Tuning a helical minibinder against a DUF559 protein

Let us begin with an arginine on a loop of the target, where acidic side chains from two different binder helices converged. It lay among other arginines and lysines, interspersed with aromatic and aliphatic patches. The target was a DUF559 domain-containing protein from the bacterial candidate phyla, possibly a single domain of it, and the binder had 65 residues.

The target sequence: MTKIYARKDRKIIRNKLRQNMTKSETVFWKYAKRKNLGYLFRRQYSIGKYIVDFYCPALKLIIEIDGITHLDEDVYNNDVIRQKYLENLGHKILRFKSEEILLNLHAVLENLSIYLKEREKQLQTSASPLPSLRRSGTSS

The starting binder: NKIQMAIFEVEDLINYLFDNYGVNLDEIIERLYAIEDEGDEESLEELESLIEELQSLVEAYDAAQ

Folding the sequences together gives this model.
Amino acid sequence: MTKIYARKDRKIIRNKLRQNMTKSETVFWKYAKRKNLGYLFRRQYSIGKYIVDFYCPALKLIIEIDGITHLDEDVYNNDVIRQKYLENLGHKILRFKSEEILLNLHAVLENLSIYLKEREKQLQTSASPLPSLRRSGTSS
Amino acid sequence: NKIQMAIFEVEDLINYLFDNYGVNLDEIIERLYAIEDEGDEESLEELESLIEELQSLVEAYDAAQ
Repeated sequence: MTKIYARKDRKIIRNKLRQNMTKSETVFWKYAKRKNLGYLFRRQYSIGKYIVDFYCPALKLIIEIDGITHLDEDVYNNDVIRQKYLENLGHKILRFKSEEILLNLHAVLENLSIYLKEREKQLQTSASPLPSLRRSGTSS
Repeated sequence: NKIQMAIFEVEDLINYLFDNYGVNLDEIIERLYAIEDEGDEESLEELESLIEELQSLVEAYDAAQ
């Protein structure tokens, strides 16, 4: 059986999310797609069993836009588990409130553009400076 | 609509190839989102042909495992 068949239920969920993007997600996506921020983003992307709002593979960066903030204990605990899982895989998660996107978009995009360049630099320098080959000189 | 659903299928196929086999199809994803912005009925034929090509590529990679 192909791996695609094993993901059929998540395909249905992804398609529903893509069809029903919130207003703030739609606004953000307009400015993130097609390398407008200097990097390629995907939308409603699967990482393991989770679907994230936006994902930049080159930066291992997840962006999520939260609508209404309310903390039911079960929702909060599941979000903590989800965040730990994604971070343990090496991803960084940035979260924005819908109001930030809808009311302060240009400031968000300006700060995000700076962050993306810093994130790229961090990934280039976070590799081990001494590979397992010990005392060999490593260019980085 | 059919164009939108075809776009979603291409997204899934490209992401599958990247996730499972490390295949980089960034130029195709950029073209895909240009079609989303400016595409018309003729774009549907392009998307359907791309889906068939990507499905064949998936089958080839899956079979080689």

All structures and outcomes here came from computation, with nothing measured at the bench. Our arginine was target Arg43, met by Glu11 from the binder's first helix and Glu36 from its second. Each mutant was made from the best design so far, which I will call the reference, and compared with it.

D19E, on the first helix, came out ahead in the prediction. Binder Asp19 had rested against target Tyr45 and hydrogen-bonded to it. Glutamate did the same and also reached target Tyr5, while binder Asn20 gained contact with target Lys3. The extra methylene probably added reach without sacrificing the polar interaction. This mutant became the reference.

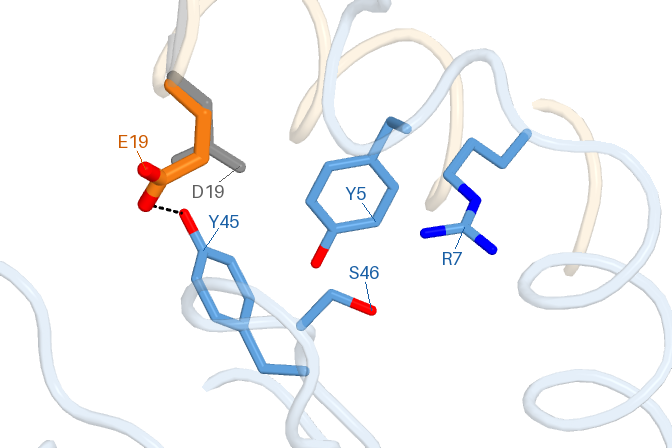
D19E is shown with the old side chain in gray, the new one in orange, and target Tyr5, Arg7, Tyr45 and Ser46 in blue. The close-ups each come from a single predicted structure, whose polar contacts are dashed; the text counts only contacts that most of the models share.

F8W was predicted to be damaging. Either ring at this first-helix position lay against target Asn15, Arg18 and Gln19. Elsewhere, binder Glu30 gained target Lys35, but binder Asp12 and Asn15 left target Tyr5, and binder Tyr33 left target Lys33. The larger ring may have nudged the helices in this setting, and the reference kept Phe8.

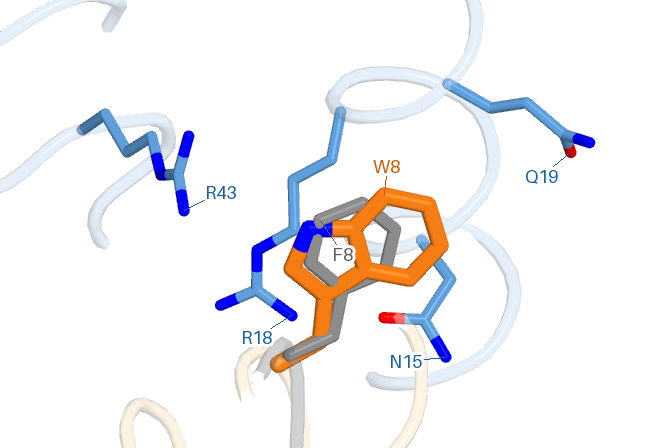
F8W is shown beside target Asn15, Arg18, Gln19 and Arg43.

Y16L/I29K/Y33K fell far behind in the prediction, and the binder could not be placed reliably. In the reference, binder Tyr16 had touched target Lys3, Tyr5 and Ala6. On the second helix, Ile29 had covered target Leu40 and Arg42, and Tyr33 had met target Trp29, Lys33 and Arg34. Lysines would plausibly be repelled by such a positive surface, although no single mutation could be blamed.

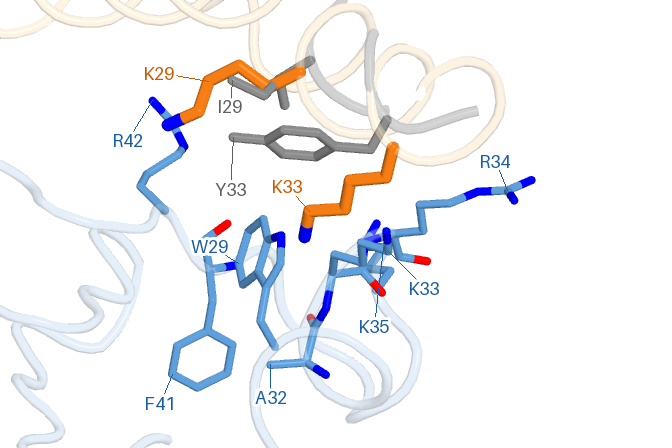
Y33K and I29K are overlaid on the reference pose near target Trp29, Lys33, Arg34 and Arg42.

E11Q was predicted to be severely damaging. Binder Glu11 had formed salt bridges with target Arg18 and Arg43, and with glutamine there was no dependable model of the complex. Glutamine has nearly the same shape but is neutral, so the negative charge was probably what mattered.

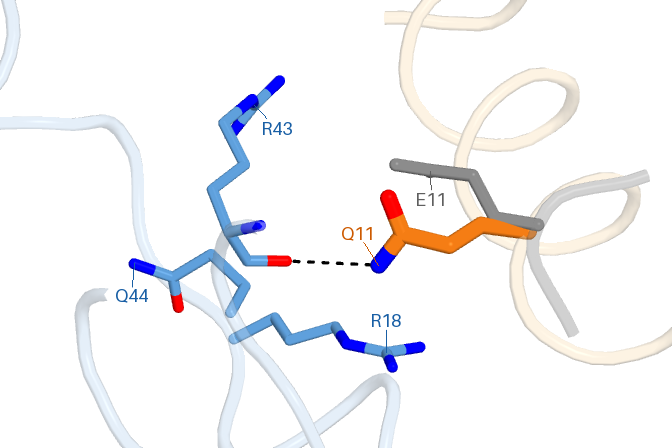
E11Q appears with target Arg18, Arg43 and Gln44.

F8P/Y16L/N20R, all on the first helix, came out far behind in the prediction. Of the old partners at binder position 8, proline retained only target Arg18, while Leu16 and Arg20 found no lasting hold on the target. The binder moved, gaining a salt bridge from Glu30 to target Lys35 and losing the one from Asp12 to target Arg14. Proline may have distorted the helix, but its effect was not separated from the others.

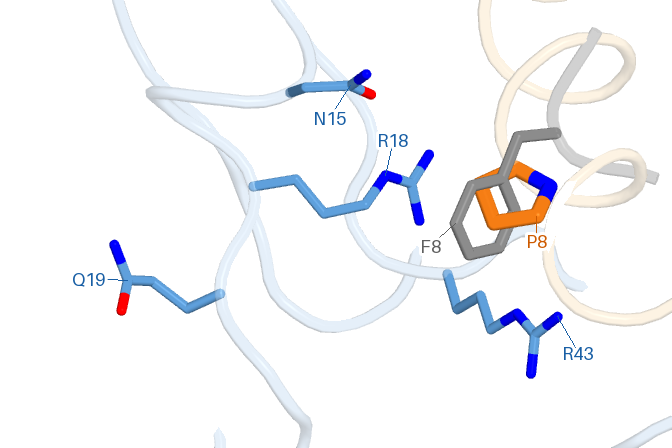
F8P is drawn among target Asn15, Arg18, Gln19 and Arg43.

For E19M, the prediction was strongly damaging. Methionine still touched target Tyr5 and Tyr45 and even reached Ile47, but the hydrogen bond to Tyr45 disappeared, along with some packing elsewhere. Aspartate and glutamate had both made that bond, which suggested that a polar, charged tip was worth more here than extra hydrophobic contact. Glu19 stayed.

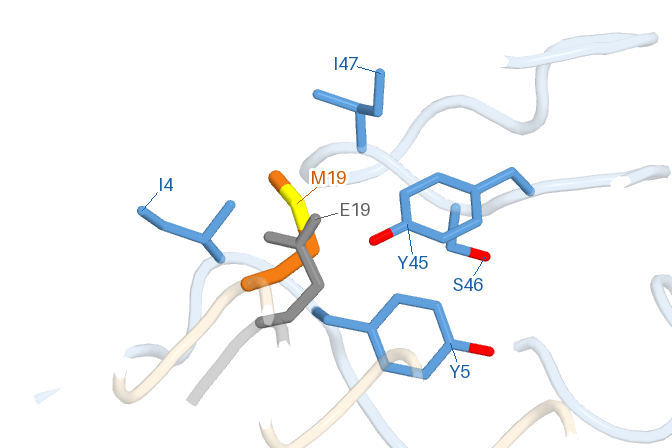
E19M is shown with target Tyr5, Tyr45 and Ile47.

D12E also lay on the first helix, and it landed far behind in the prediction. Binder Asp12 had bridged target Arg14 and Arg18 while touching Tyr5. Glutamate kept the Arg14 bridge and leaned on target Lys11, but gave up Arg18 and Tyr5; binder Asn15 and Tyr16 lost Tyr5 too. The lengthening that had helped at position 19 apparently put this charge out of register.

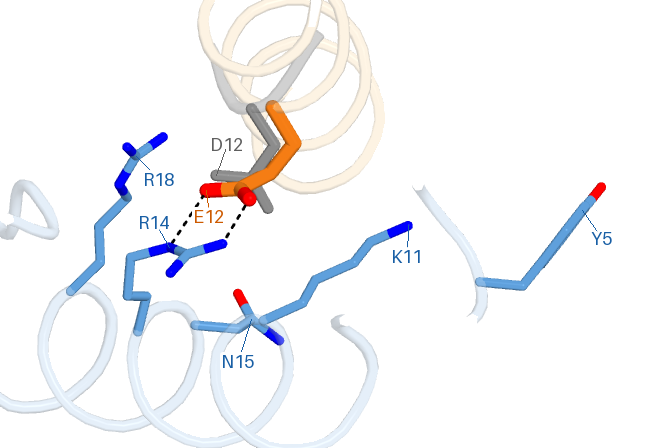
D12E appears beside target Tyr5, Lys11, Arg14 and Arg18.

F8W/F18L/A34W was predicted to be advantageous. Binder Trp8 kept the phenylalanine's partners, and Leu18 took over the contact with target Pro57. On the second helix, Ala34 had only grazed target Arg34, whereas Trp34 lay against it. Binder Glu30 gained target Lys35, though Asp12 lost target Tyr5, and Tyr33 and Glu36 lost target Lys33.

An indole offers a good surface for an arginine, so Trp34 was a tempting explanation, especially as F8W alone had come out behind. But neither A34W nor F18L was tried alone, and the credit belonged to the combination. All three mutations entered the reference.

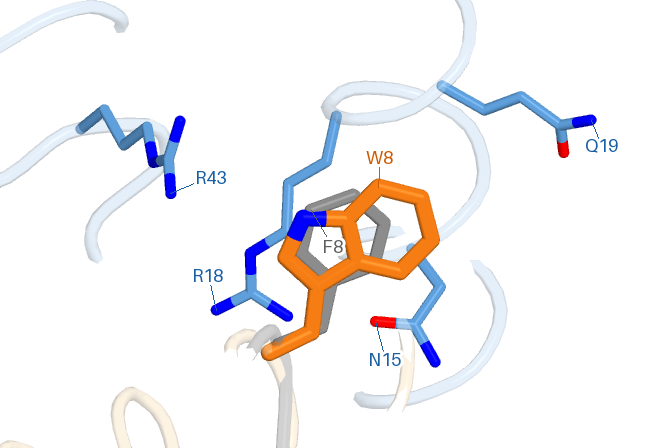
F8W from the triple mutant is drawn with target Asn15, Arg18, Gln19 and Arg43.

D26S, on the second helix, was heavily damaging in the prediction. Binder Asp26 had touched target Leu40 and paired with Arg42, while serine held no persistent contact. The binder settled differently: Gln4 and Trp8 hydrogen-bonded to target Arg43, but Trp8 left target Asn15 and Gln19, and Glu11 lost its bridge to target Arg18. The aspartate seemed to help position the whole binder, and it was retained.

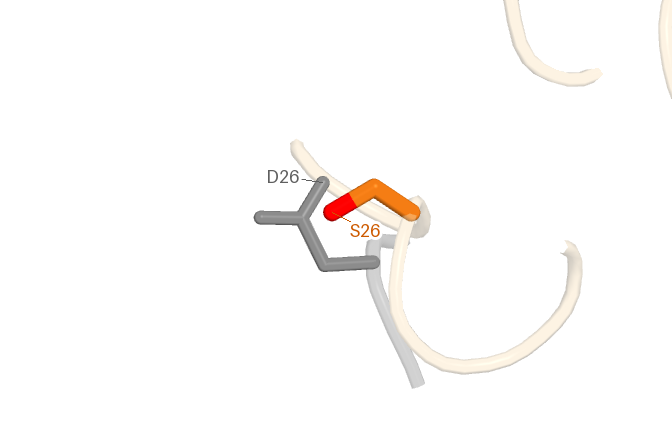
D26S is shown with the reference binder overlaid on the mutant's pose.

The prediction put W8F/L18H/I29A far behind, with no trustworthy placement on the target. Phenylalanine had served at binder position 8 before, so suspicion fell more naturally on the other changes. Histidine was more polar than the leucine that faced target Pro57, and alanine removed most of the side chain covering target Leu40 and Arg42. Their individual costs remained unknown.

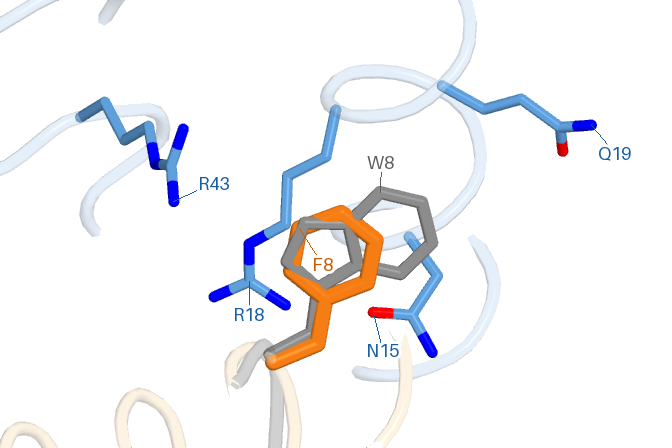
W8F is overlaid on the reference pose near target Asn15, Arg18, Gln19 and Arg43.

E30I, on the second helix, came out ahead in the prediction. Binder Glu30 had lain against target Lys35 without forming a salt bridge. Isoleucine kept that contact and added target Leu40, so this spot probably rewarded hydrophobic packing more than charge, despite the nearby lysine. Ile30 was carried into the reference.

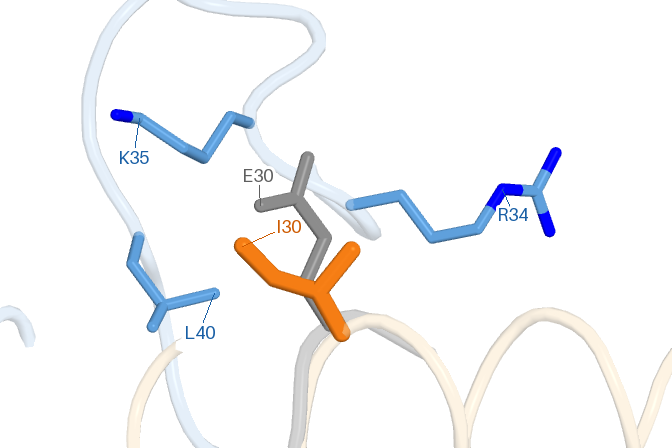
E30I is shown beside target Arg34, Lys35 and Leu40.

E36I was predicted to be very damaging. Binder Glu36 had supplied the second helix's salt bridge to target Arg43, and with isoleucine the arrangement of the complex became uncertain. Notice that this was the same substitution as at position 30. The likely difference was that this glutamate had been using its charge.

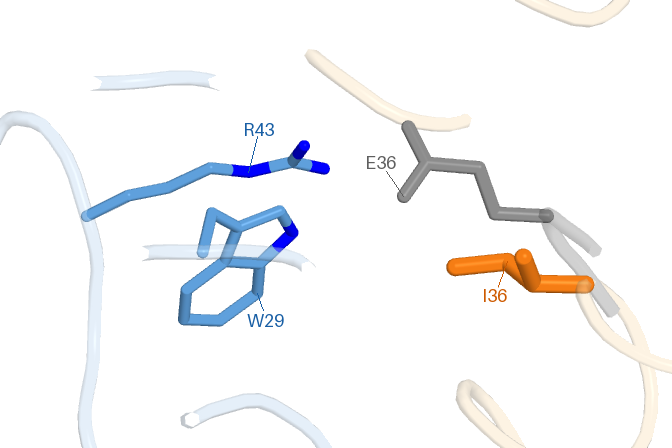
E36I is overlaid on the reference pose with target Trp29 and Arg43.

D26E came out behind in the prediction. Like aspartate, glutamate touched target Leu40, but its salt bridge went to target Lys35 instead of Arg42. It cost less than serine had at this binder position. Together, the two mutants suggested that an acid was useful here, and that the shorter one was better placed for Arg42.

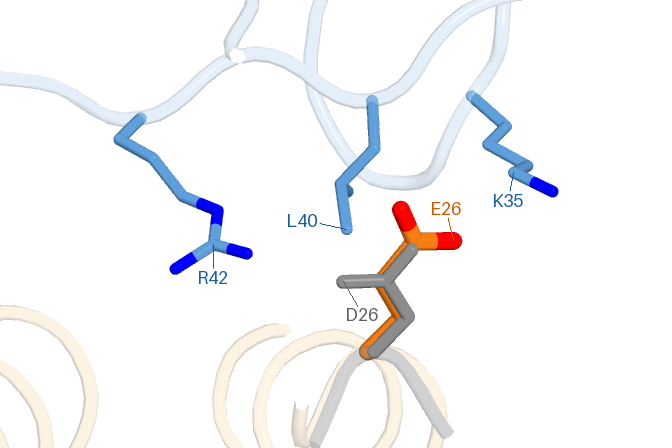
D26E appears with target Lys35, Leu40 and Arg42.

With N15V, on the first helix, the predicted damage was large. Binder Asn15 had hydrogen-bonded to target Arg42 and rested on Tyr45, whereas the valine mutant could not be docked with any certainty. Valine's side chain cannot hydrogen-bond and branches close to the backbone, and either feature could have spoiled the fit.

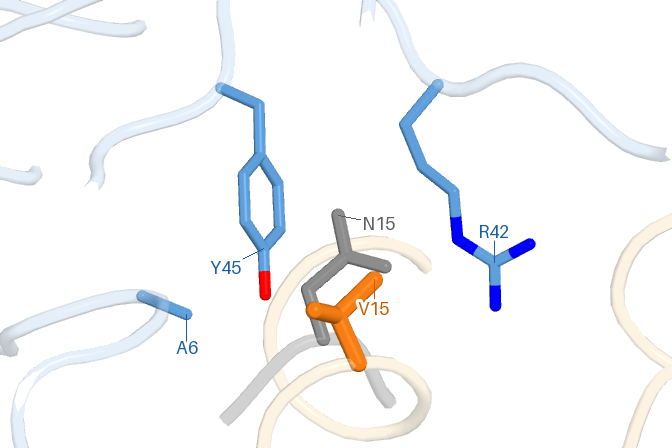
N15V is drawn near target Ala6, Arg42 and Tyr45.

L18A trailed far behind the reference in the prediction. Binder Leu18 had reached target Pro57, but alanine merely brushed target Tyr45. Nearby, binder Tyr16 lost target Tyr5, and Glu19 lost its hydrogen bond to Tyr45. A sizeable hydrophobic group, as phenylalanine and leucine had both provided, probably steadied this stretch of the first helix.

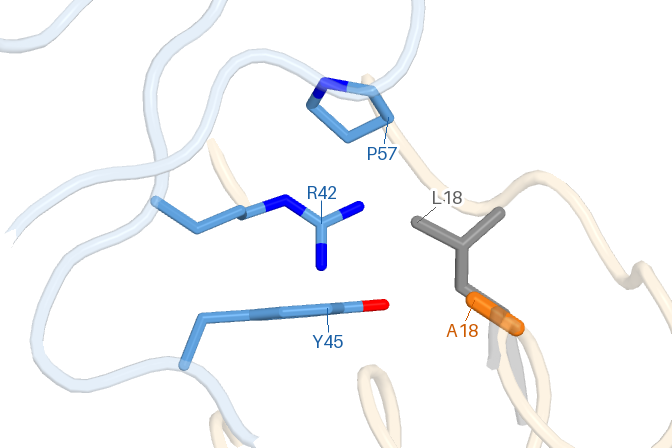
L18A is shown with target Arg42, Tyr45 and Pro57.

I29Y, on the second helix, was predicted to be strongly damaging. Tyrosine still met target Leu40 and Arg42, and binder Tyr33 regained target Lys33. However, binder Ile30 lost Leu40, and Glu11 no longer lay against target Arg43. The ring may have crowded its neighbours, but the contacts did not fully explain so large a drop.

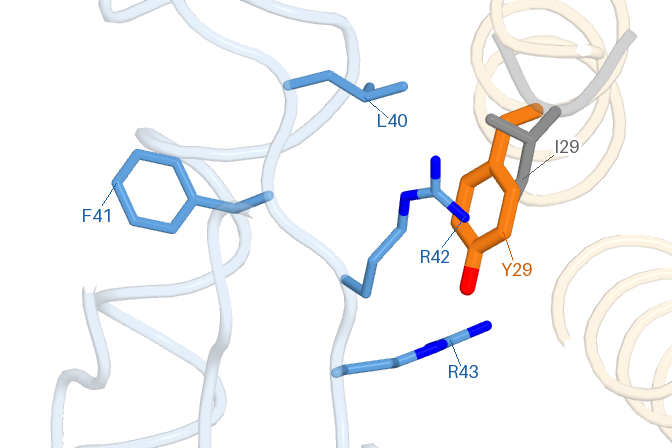
I29Y appears among target Leu40, Phe41, Arg42 and Arg43.

The best design overall was therefore F8W/F18L/D19E/E30I/A34W. It came out far ahead of the starting binder in the prediction, with a confidently modelled interface.

Its sequence: NKIQMAIWEVEDLINYLLENYGVNLDEIIIRLYWIEDEGDEESLEELESLIEELQSLVEAYDAAQ

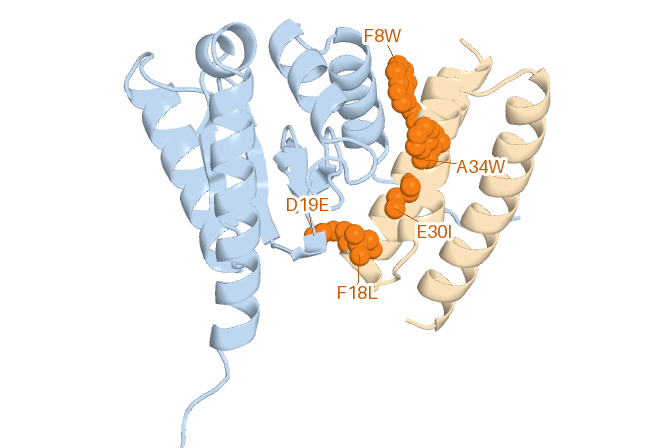
The whole final complex shows the target in pale blue and the binder in pale orange, with the side chains of F8W/F18L/D19E/E30I/A34W as orange spheres.

So what did this target want from a binder? The predictions favored precisely placed acids facing its arginines: binder Glu11 and Glu36 at target Arg43, Asp12 at target Arg14 and Arg18, and Asp26 at target Arg42. They also favored hydrogen bonds from binder Asn15 to target Arg42 and from binder Glu19 to target Tyr45. Length mattered, with aspartate preferred at positions 12 and 26 and glutamate at 19.

Around those polar contacts, the predictions favored hydrophobic bulk at binder position 18, against target Pro57, and isoleucines at 29 and 30, against target Leu40. The best design carried aromatic rings at 8, 16, 33 and 34, although their separate contributions were less certain. The changes to avoid were neutralizing or lengthening the arginine-paired acids, trading hydrogen bonds for hydrophobic contact, trimming position 18 to alanine and enlarging 29 to tyrosine. On the weaker evidence of combined mutations, the predictions also disfavored proline in the first helix and new positive charges facing this already positive surface.